The target is a DNA binding HTH domain-containing protein from Morganellaceae: MSSSQVILPQDLPSDLQQNQQFLYSPKKKPAANNEIWLDPLANWTKTALENNKQNLLQEVLPQIERTMLECALIHTKGHKQEAARLLGWGRNTITRKLKEFGIG

The starting binder was a nanobody, numbered sequentially along its chain: QVQLVESGGGLVQAGGSLRLSCAASGFTSYVLAMHWYRQAPGKEREWVAAIEVPGDTTHYADSVKGRFTISRDNAKNTVYLQMNSLKPEDTAVYYCNVLTVSEERDGQHYWGQGTQVTVSA

Folding the sequences together gives this model.
Amino acid sequence: MSSSQVILPQDLPSDLQQNQQFLYSPKKKPAANNEIWLDPLANWTKTALENNKQNLLQEVLPQIERTMLECALIHTKGHKQEAARLLGWGRNTITRKLKEFGIG
Amino acid sequence: QVQLVESGGGLVQAGGSLRLSCAASGFTSYVLAMHWYRQAPGKEREWVAAIEVPGDTTHYADSVKGRFTISRDNAKNTVYLQMNSLKPEDTAVYYCNVLTVSEERDGQHYWGQGTQVTVSA
């Protein structure tokens, strides 16, 4: 039967991978931009304070820790003690955090 | 029991498209990532694509970038591989892989049995 040489909608929405040149080399330690990830946190904090929120650290620190733990676990392919070492955590700390965050 | 059920493989002409699915069930552990691998006859199994379950960050082997898209459905624990612009070199058995972690166990990989993709010239 016929070949299905159908031209698909080829402008795939591959926006998950935006093939744009980075402004700095990703293989080098970012020097002057080490604090860029803090800008959204500062904006969140300013907005929270303007809205009279309290206990801001209790809200944000677990989110930071969970995010870093997930990244470390992915990096170590699930090797928990190596992830703990990379995060600067002791053996008992990672066990407690896994329970706290419902990871396992 | 953990079960991975792959589907969507088949025979297609070069330039065509296929969509692979892998339905994952029975997990009691935390899923960290889902992957697609492939193995052509006479070659070692090679990694194709990955999606990190937290955050949905995707990664691709250079040989498939721009042609393949990995995605998942959070509600169904299903990972997909949309394969466009297929080439004869893409002919392989495609395997789904899931990486988990739990309080009791370090990282565990689970593998499906594979689905054949054949791309004819």
């Amino acid at each position: 039967m016929s070949s299905s040489q159908v031209i698909l909608p080829q402008d795939l929405p591959s926006d998950l991978q935006q093939n744009q040149q980075f402004l700095y080399s990703p293989k080098k330690k970012p020097a002057a931009n080490n604090e860029i990830w803090l800008d959204p946190l500062a904006n969140w904090t300013k907005t929270a304070l303007e809205n009279n929120k309290q206990n801001l650290l209790q809200e944000v620190l677990p989110q930071i820790e969970r995010t870093m733990l997930e990244c470390a676990l992915i990096h170590t392919k699930g090797h928990k003690q190596e992830a703990a070492r990379l995060l600067g955590w002791g053996r008992n700390t990672i066990t407690r955090k896994l329970k706290e965050f419902g990871i396992g | 029991q953990v079960q991975l059920v792959e589907s969507g493989g088949g025979l297609v002409q070069a330039g065509g498209s296929l969509r692979l699915s892998c339905a994952a069930s029975g997990f009691t552990s935390y899923v960290l990532a889902m992957h697609w691998y492939r193995q052509a006859p006479g070659k070692e199994r090679e990694w194709v694509a990955a999606i990190e379950v937290p955050g949905d960050t995707t990664h691709y082997a250079d040989s498939v970038k721009g042609r393949f898209t990995i995605s998942r459905d959070n509600a169904k624990n299903t990972v997909y591989l949309q394969m466009n612009s297929l080439k004869p070199e893409d002919t392989a058995v495609y395997y789904c892989n899931v990486l988990t972690v739990s309080e009791e166990r370090d990282g565990q990989h689970y593998w499906g049995q594979g689905t054949q993709v054949t791309v004819s010239a």

The site comprised the target's helical residues R66, E70, L73, I74, K80 and K99, with loop residues K77, G78, H79 and I103. Nothing was assayed, so all structures and binding effects below are model predictions. Substitutions always refer to the binder.

## Variant 1: Y30L/H109Y

Y30 in CDR1 hydrogen-bonded to target R66 and E70 and lay against target I103; H109 in CDR3 made no lasting contact. Predicted binding was stronger than for the starting design, and both substitutions were kept. The binder shifted, with L30 resting on target E70 and I103 and Y109 grazing target K77. Compact nonpolar packing may have outweighed the lost hydrogen bonds, although neither substitution was tested alone.

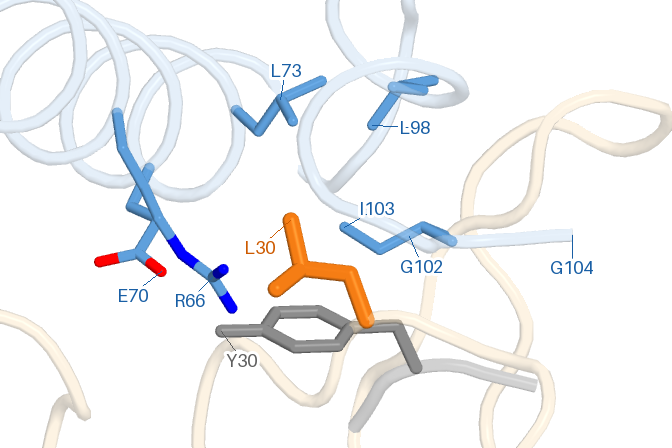
Y30L near target R66, E70 and I103, with the old side chain gray, the new one orange and target residues blue. Here and below, any dashes link polar atoms that lie close in one sampled model; only those that persist from model to model count as bonds in the text.

## Variant 2: P54G/Y109F

P54 in CDR2 lay against target E70, C71 and I74, while Y109 grazed target K77. In the computational screen, this pair was predicted to weaken binding and was discarded. G54 hardly reached the helix, and F109 made no lasting contact. Glycine probably sacrificed both proline's packing surface and its rigidity.

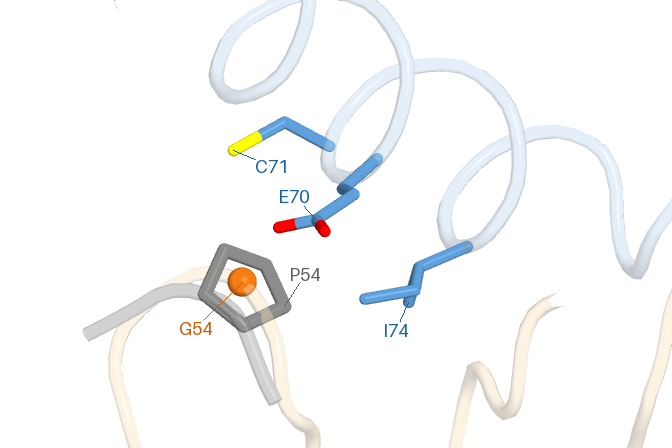
P54G near target E70, C71 and I74.

## Variant 3: L32P/L99F

L32 in CDR1 contacted target E70, L73 and I74, and L99 in CDR3 contacted target K77. Predicted binding fell sharply, and the pair was dropped. No reliable complex emerged. Proline may have distorted CDR1, but its effect could not be separated from that of F99.

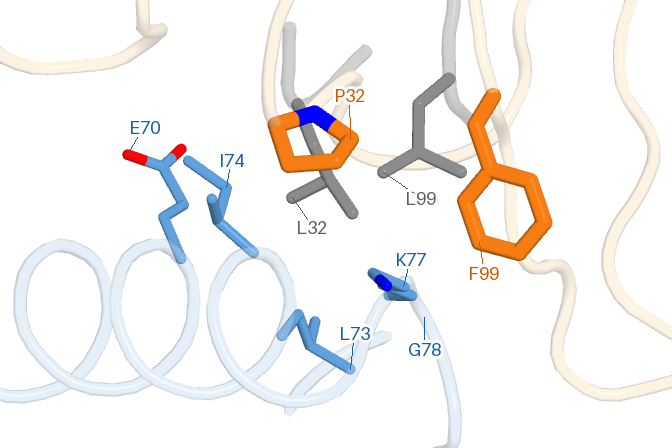
L32P/L99F overlaid on the earlier pose, near target L73, I74 and K77.

## Variant 4: D106Q/Y109F

D106 in CDR3 lay against target H79 and K80 and hydrogen-bonded to the K80 backbone; Y109 only grazed target K77. After these substitutions, the binder was expected to hold much more loosely than the best design so far. Its placement was uncertain. The longer, neutral glutamine may have been unable to reproduce aspartate's hydrogen bond.

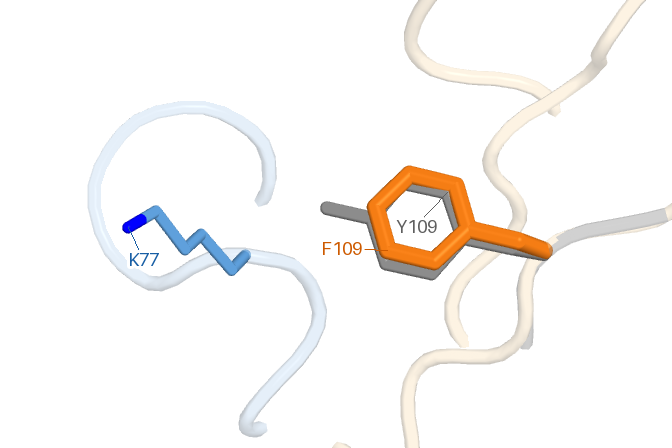
Y109F overlaid on the earlier pose, near target K77.

## Variant 5: V101D/G107E

In CDR3, V101 rested on target K80, and G107 formed a backbone hydrogen bond with target G78. Applied to this binder, the pair was predicted to be highly detrimental. No dependable pose was found. Despite the nearby target lysines, carboxylates may have been costly to bury where a nonpolar valine and a tiny glycine had fitted.

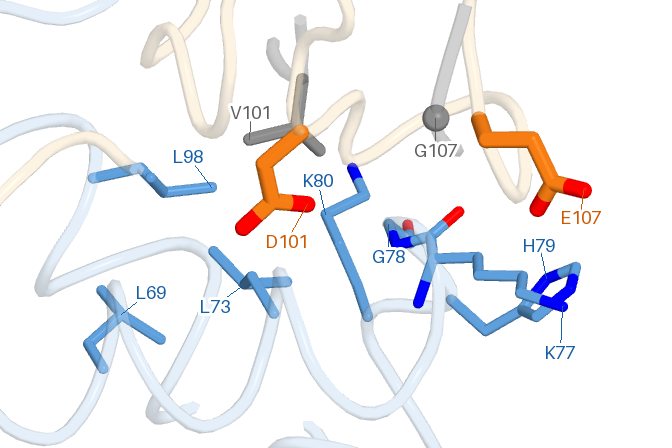
V101D/G107E overlaid on the earlier pose, near target L73, G78 and K80.

## Variant 6: E103I

E103 in CDR3 contacted target T95, formed a salt bridge with target K99, and hydrogen-bonded through its backbone to target K80 and G104. Modelled binding was stronger than for the best design so far, and E103I was kept. Isoleucine retained both backbone bonds and packed against target L98, K99 and G104. Covering this partly nonpolar surface was apparently worth more than the salt bridge, an interaction that often contributes little when exposed to water.

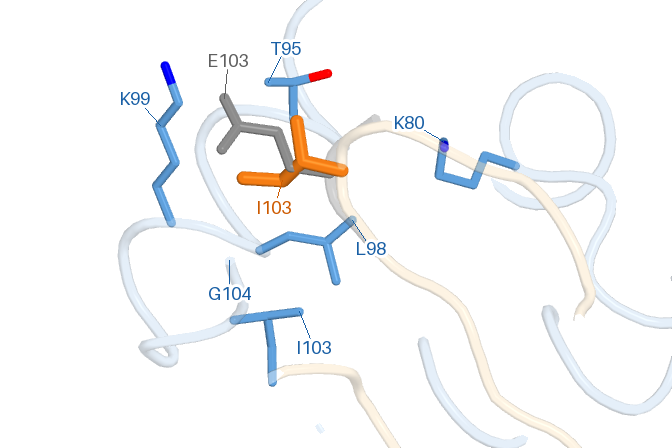
E103I near target K80, L98, K99 and G104.

## Variant 7: L32R/E104D

L32 lay on target E70, L73 and I74, whereas E104 in CDR3 only brushed target K80 and G104. The screen predicted much weaker binding, and the pair was dropped. The complex could not be modelled reliably. A long, charged arginine against the target's nonpolar L73 and I74 was the likelier cause.

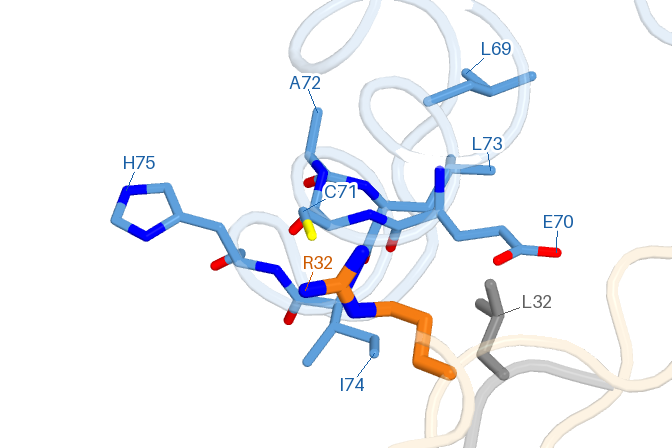
L32R overlaid on the earlier pose, near target E70, L73 and I74.

## Variant 8: T28I/P54V

T28 in CDR1 shared a backbone hydrogen bond with target G104, and P54 contacted target E70, C71 and I74. Predicted binding stayed about level, so the best design so far was retained. The binder shifted and lost the G104 bond from position 28, but V54 preserved proline's contacts. Valine, being similar in size, seemed a workable replacement.

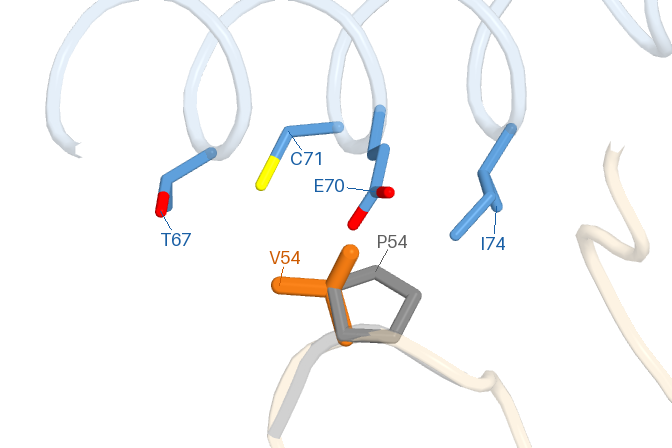
P54V near target E70, C71 and I74, with the old binder overlaid on the new pose.

## Variant 9: G55L/L99F

Neither G55 in CDR2 nor L99 in CDR3 had a lasting target contact at this stage. With this pair, the binder was expected to hold more tightly than the best design so far, and both substitutions were kept. F99 reached target K77 and G78, while L55 made no lasting contact. As the binder shifted, V53 met target E70, and P54 exchanged target I74 for T67. The larger aromatic ring plausibly filled a gap, though L55 may have helped by reshaping CDR2. This also pointed to P32 as the likelier problem in variant 3.

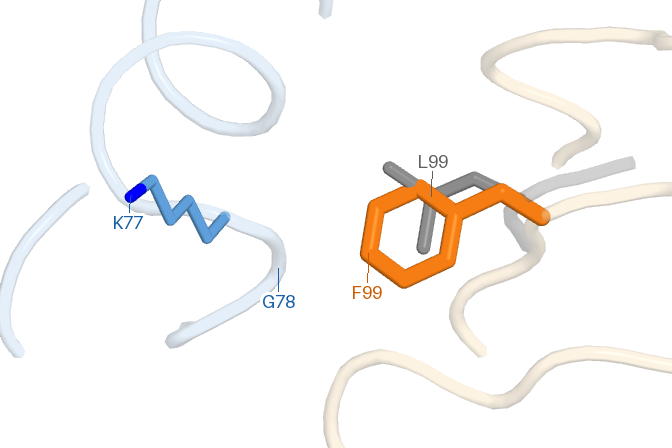
L99F near target K77 and G78.

## Variant 10: T28S/L30H

T28 made its backbone bond with target G104, and L30 lay on target E70 and I103. The pair was predicted to be detrimental and was discarded. S28 lost that bond, while H30 kept leucine's contacts and added a hydrogen bond to target E70. Because variant 8 had tolerated losing the G104 bond, the more polar histidine was the likelier cause.

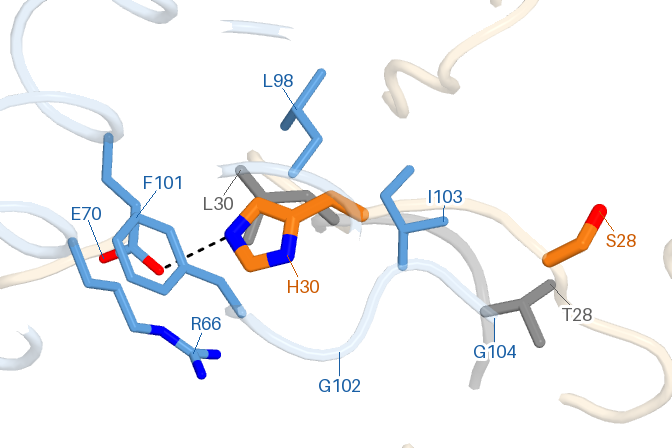
T28S/L30H near target E70, I103 and G104.

## Variant 11: L30G/G107T

L30 covered target E70 and I103, and G107 was backbone-bonded to target G78. Computed binding was far weaker than for the best design so far. G30 scarcely reached target I103, and T107 touched target G78 without the hydrogen bond. Removing packing at one position and crowding the other could both have contributed.

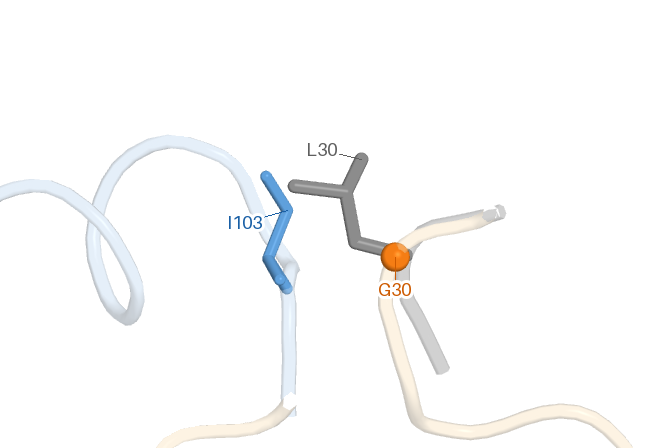
L30G near target I103, with the old binder overlaid on the new pose.

## Variant 12: L30Y/P54I

L30 contacted target E70 and I103, while P54 rested on target T67, E70 and C71. In the screen, the pair was predicted to weaken binding greatly. The restored Y30 hydrogen-bonded to target E70, but the binder shifted, I54 missed target T67, and T28 lost its backbone bond. Both replacements may have been too bulky.

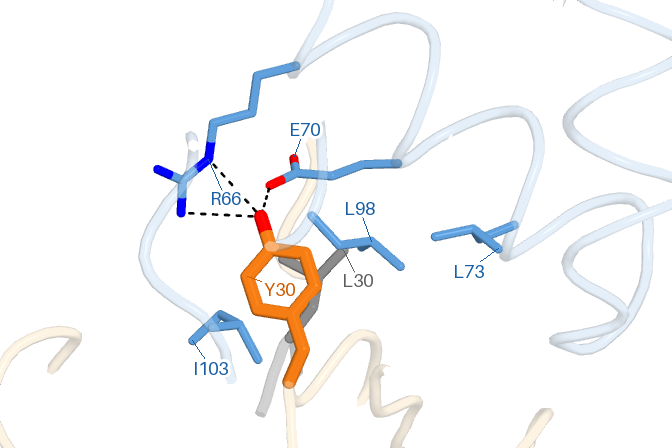
L30Y near target R66, E70 and I103.

## Variant 13: V53I/D106Y

V53 in CDR2 touched target E70; D106 lay along target G78, H79 and K80, bonding to the K80 backbone. Predicted binding dropped steeply, and no trustworthy pose emerged. Replacing the short aspartate with a large ring was probably more disruptive than enlarging valine by one carbon.

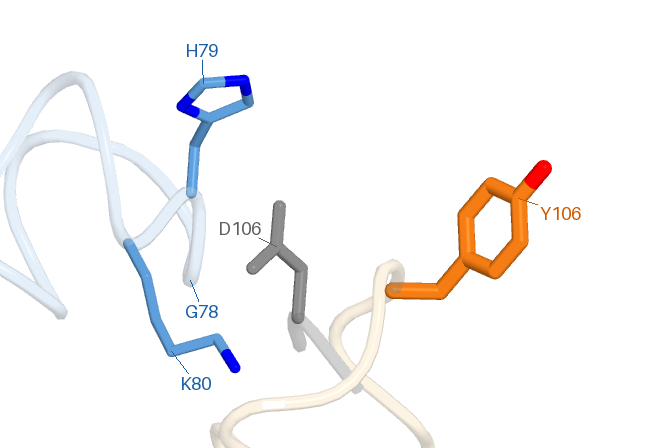
D106Y overlaid on the earlier pose, near target G78, H79 and K80.

## Variant 14: R105I/D106S

R105 in CDR3 only brushed target K80, while D106 hydrogen-bonded to that residue's backbone. After these substitutions, the binder was expected to hold far more loosely. I105 remained peripheral, S106 lost the hydrogen bond, and G107 lost its bond to target G78. Serine was probably too short, suggesting that aspartate helped position this stretch of CDR3.

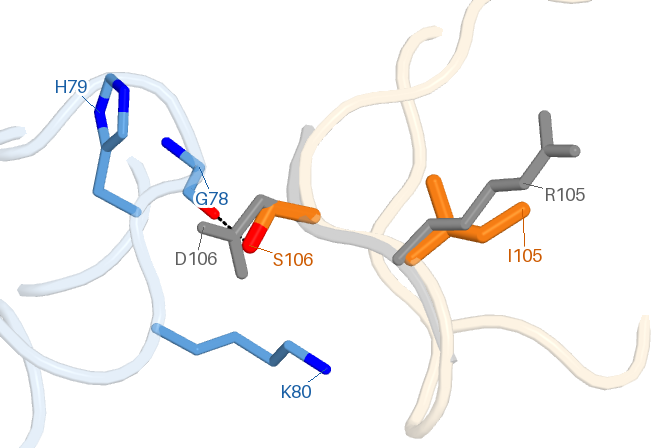
R105I/D106S near target G78, H79 and K80.

## Variant 15: L30F/G107K

L30 rested on target E70 and I103, and G107 made its backbone bond with target G78. The pair was predicted to be strongly detrimental. F30 reached further, adding target R66, L69, L73 and L98, but the binder shifted and K107 lay against target K77 and G78 without the bond. The broader packing evidently did not compensate, perhaps because any side chain at 107 disturbed the close backbone approach.

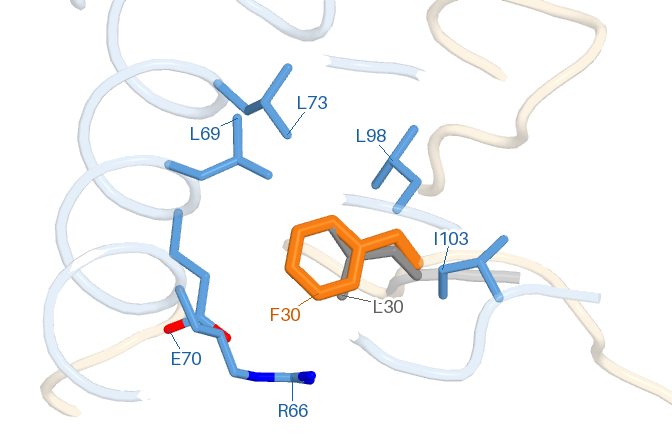
L30F near target E70, L73, L98 and I103, with the old binder overlaid on the new pose.

## Variant 16: E52N

E52 in CDR2 lay against target I74. Predicted binding was weaker than for the best design so far, and E52N was discarded. N52 hardly reached that residue, and CDR2 shifted, losing contacts with target T67 and, through V53, E70. Glutamate's extra length may have supplied useful packing, although its charge could also have mattered.

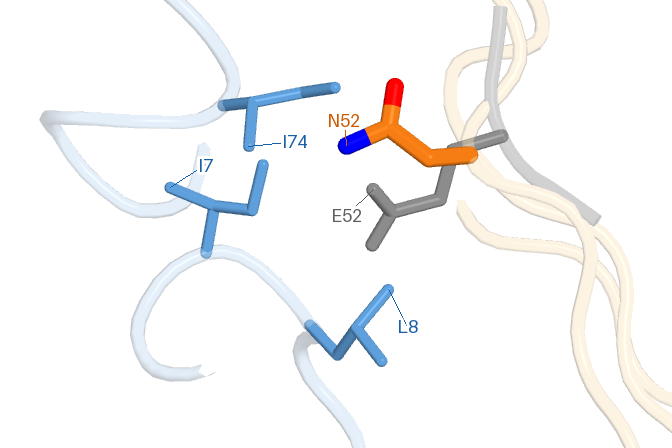
E52N near target I74, with the old binder overlaid on the new pose.

## The resulting design

The best design overall was variant 9, carrying Y30L/G55L/L99F/E103I/H109Y: QVQLVESGGGLVQAGGSLRLSCAASGFTSLVLAMHWYRQAPGKEREWVAAIEVPLDTTHYADSVKGRFTISRDNAKNTVYLQMNSLKPEDTAVYYCNVFTVSIERDGQYYWGQGTQVTVSA

It was predicted to bind far more strongly than the starting nanobody, with moderate confidence in the modelled interface.

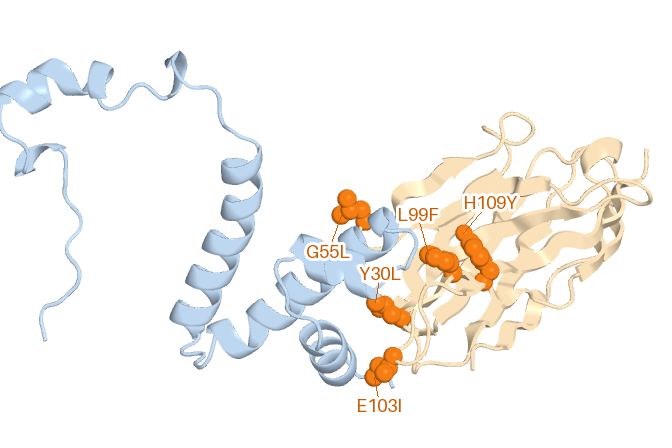
The final complex, with the target pale blue, the binder pale orange and side chains differing from the start as orange spheres.

## What this target wants

The predictions favored nonpolar packing around a set of backbone hydrogen bonds. Binder I103 against target L98 and K99 was the one gain isolated by a single substitution. Paired changes supported a medium aliphatic residue at binder position 30, against target E70 and I103, and an aromatic one at 99, against target K77 and G78. Binder L32 and V101 covered target L73, E52 reached target I74, and compact proline or valine suited position 54.

In CDR3, the predictions favored keeping the backbone bonds from positions 102 and 103 to target K80, the short D106 carboxylate at the K80 backbone, and a glycine at 107 beside target G78. They argued against replacing D106 or G107, placing charge at 32 or 101, introducing proline at 32, or reducing 30 or 54 to glycine, though all of these warnings rest on paired substitutions.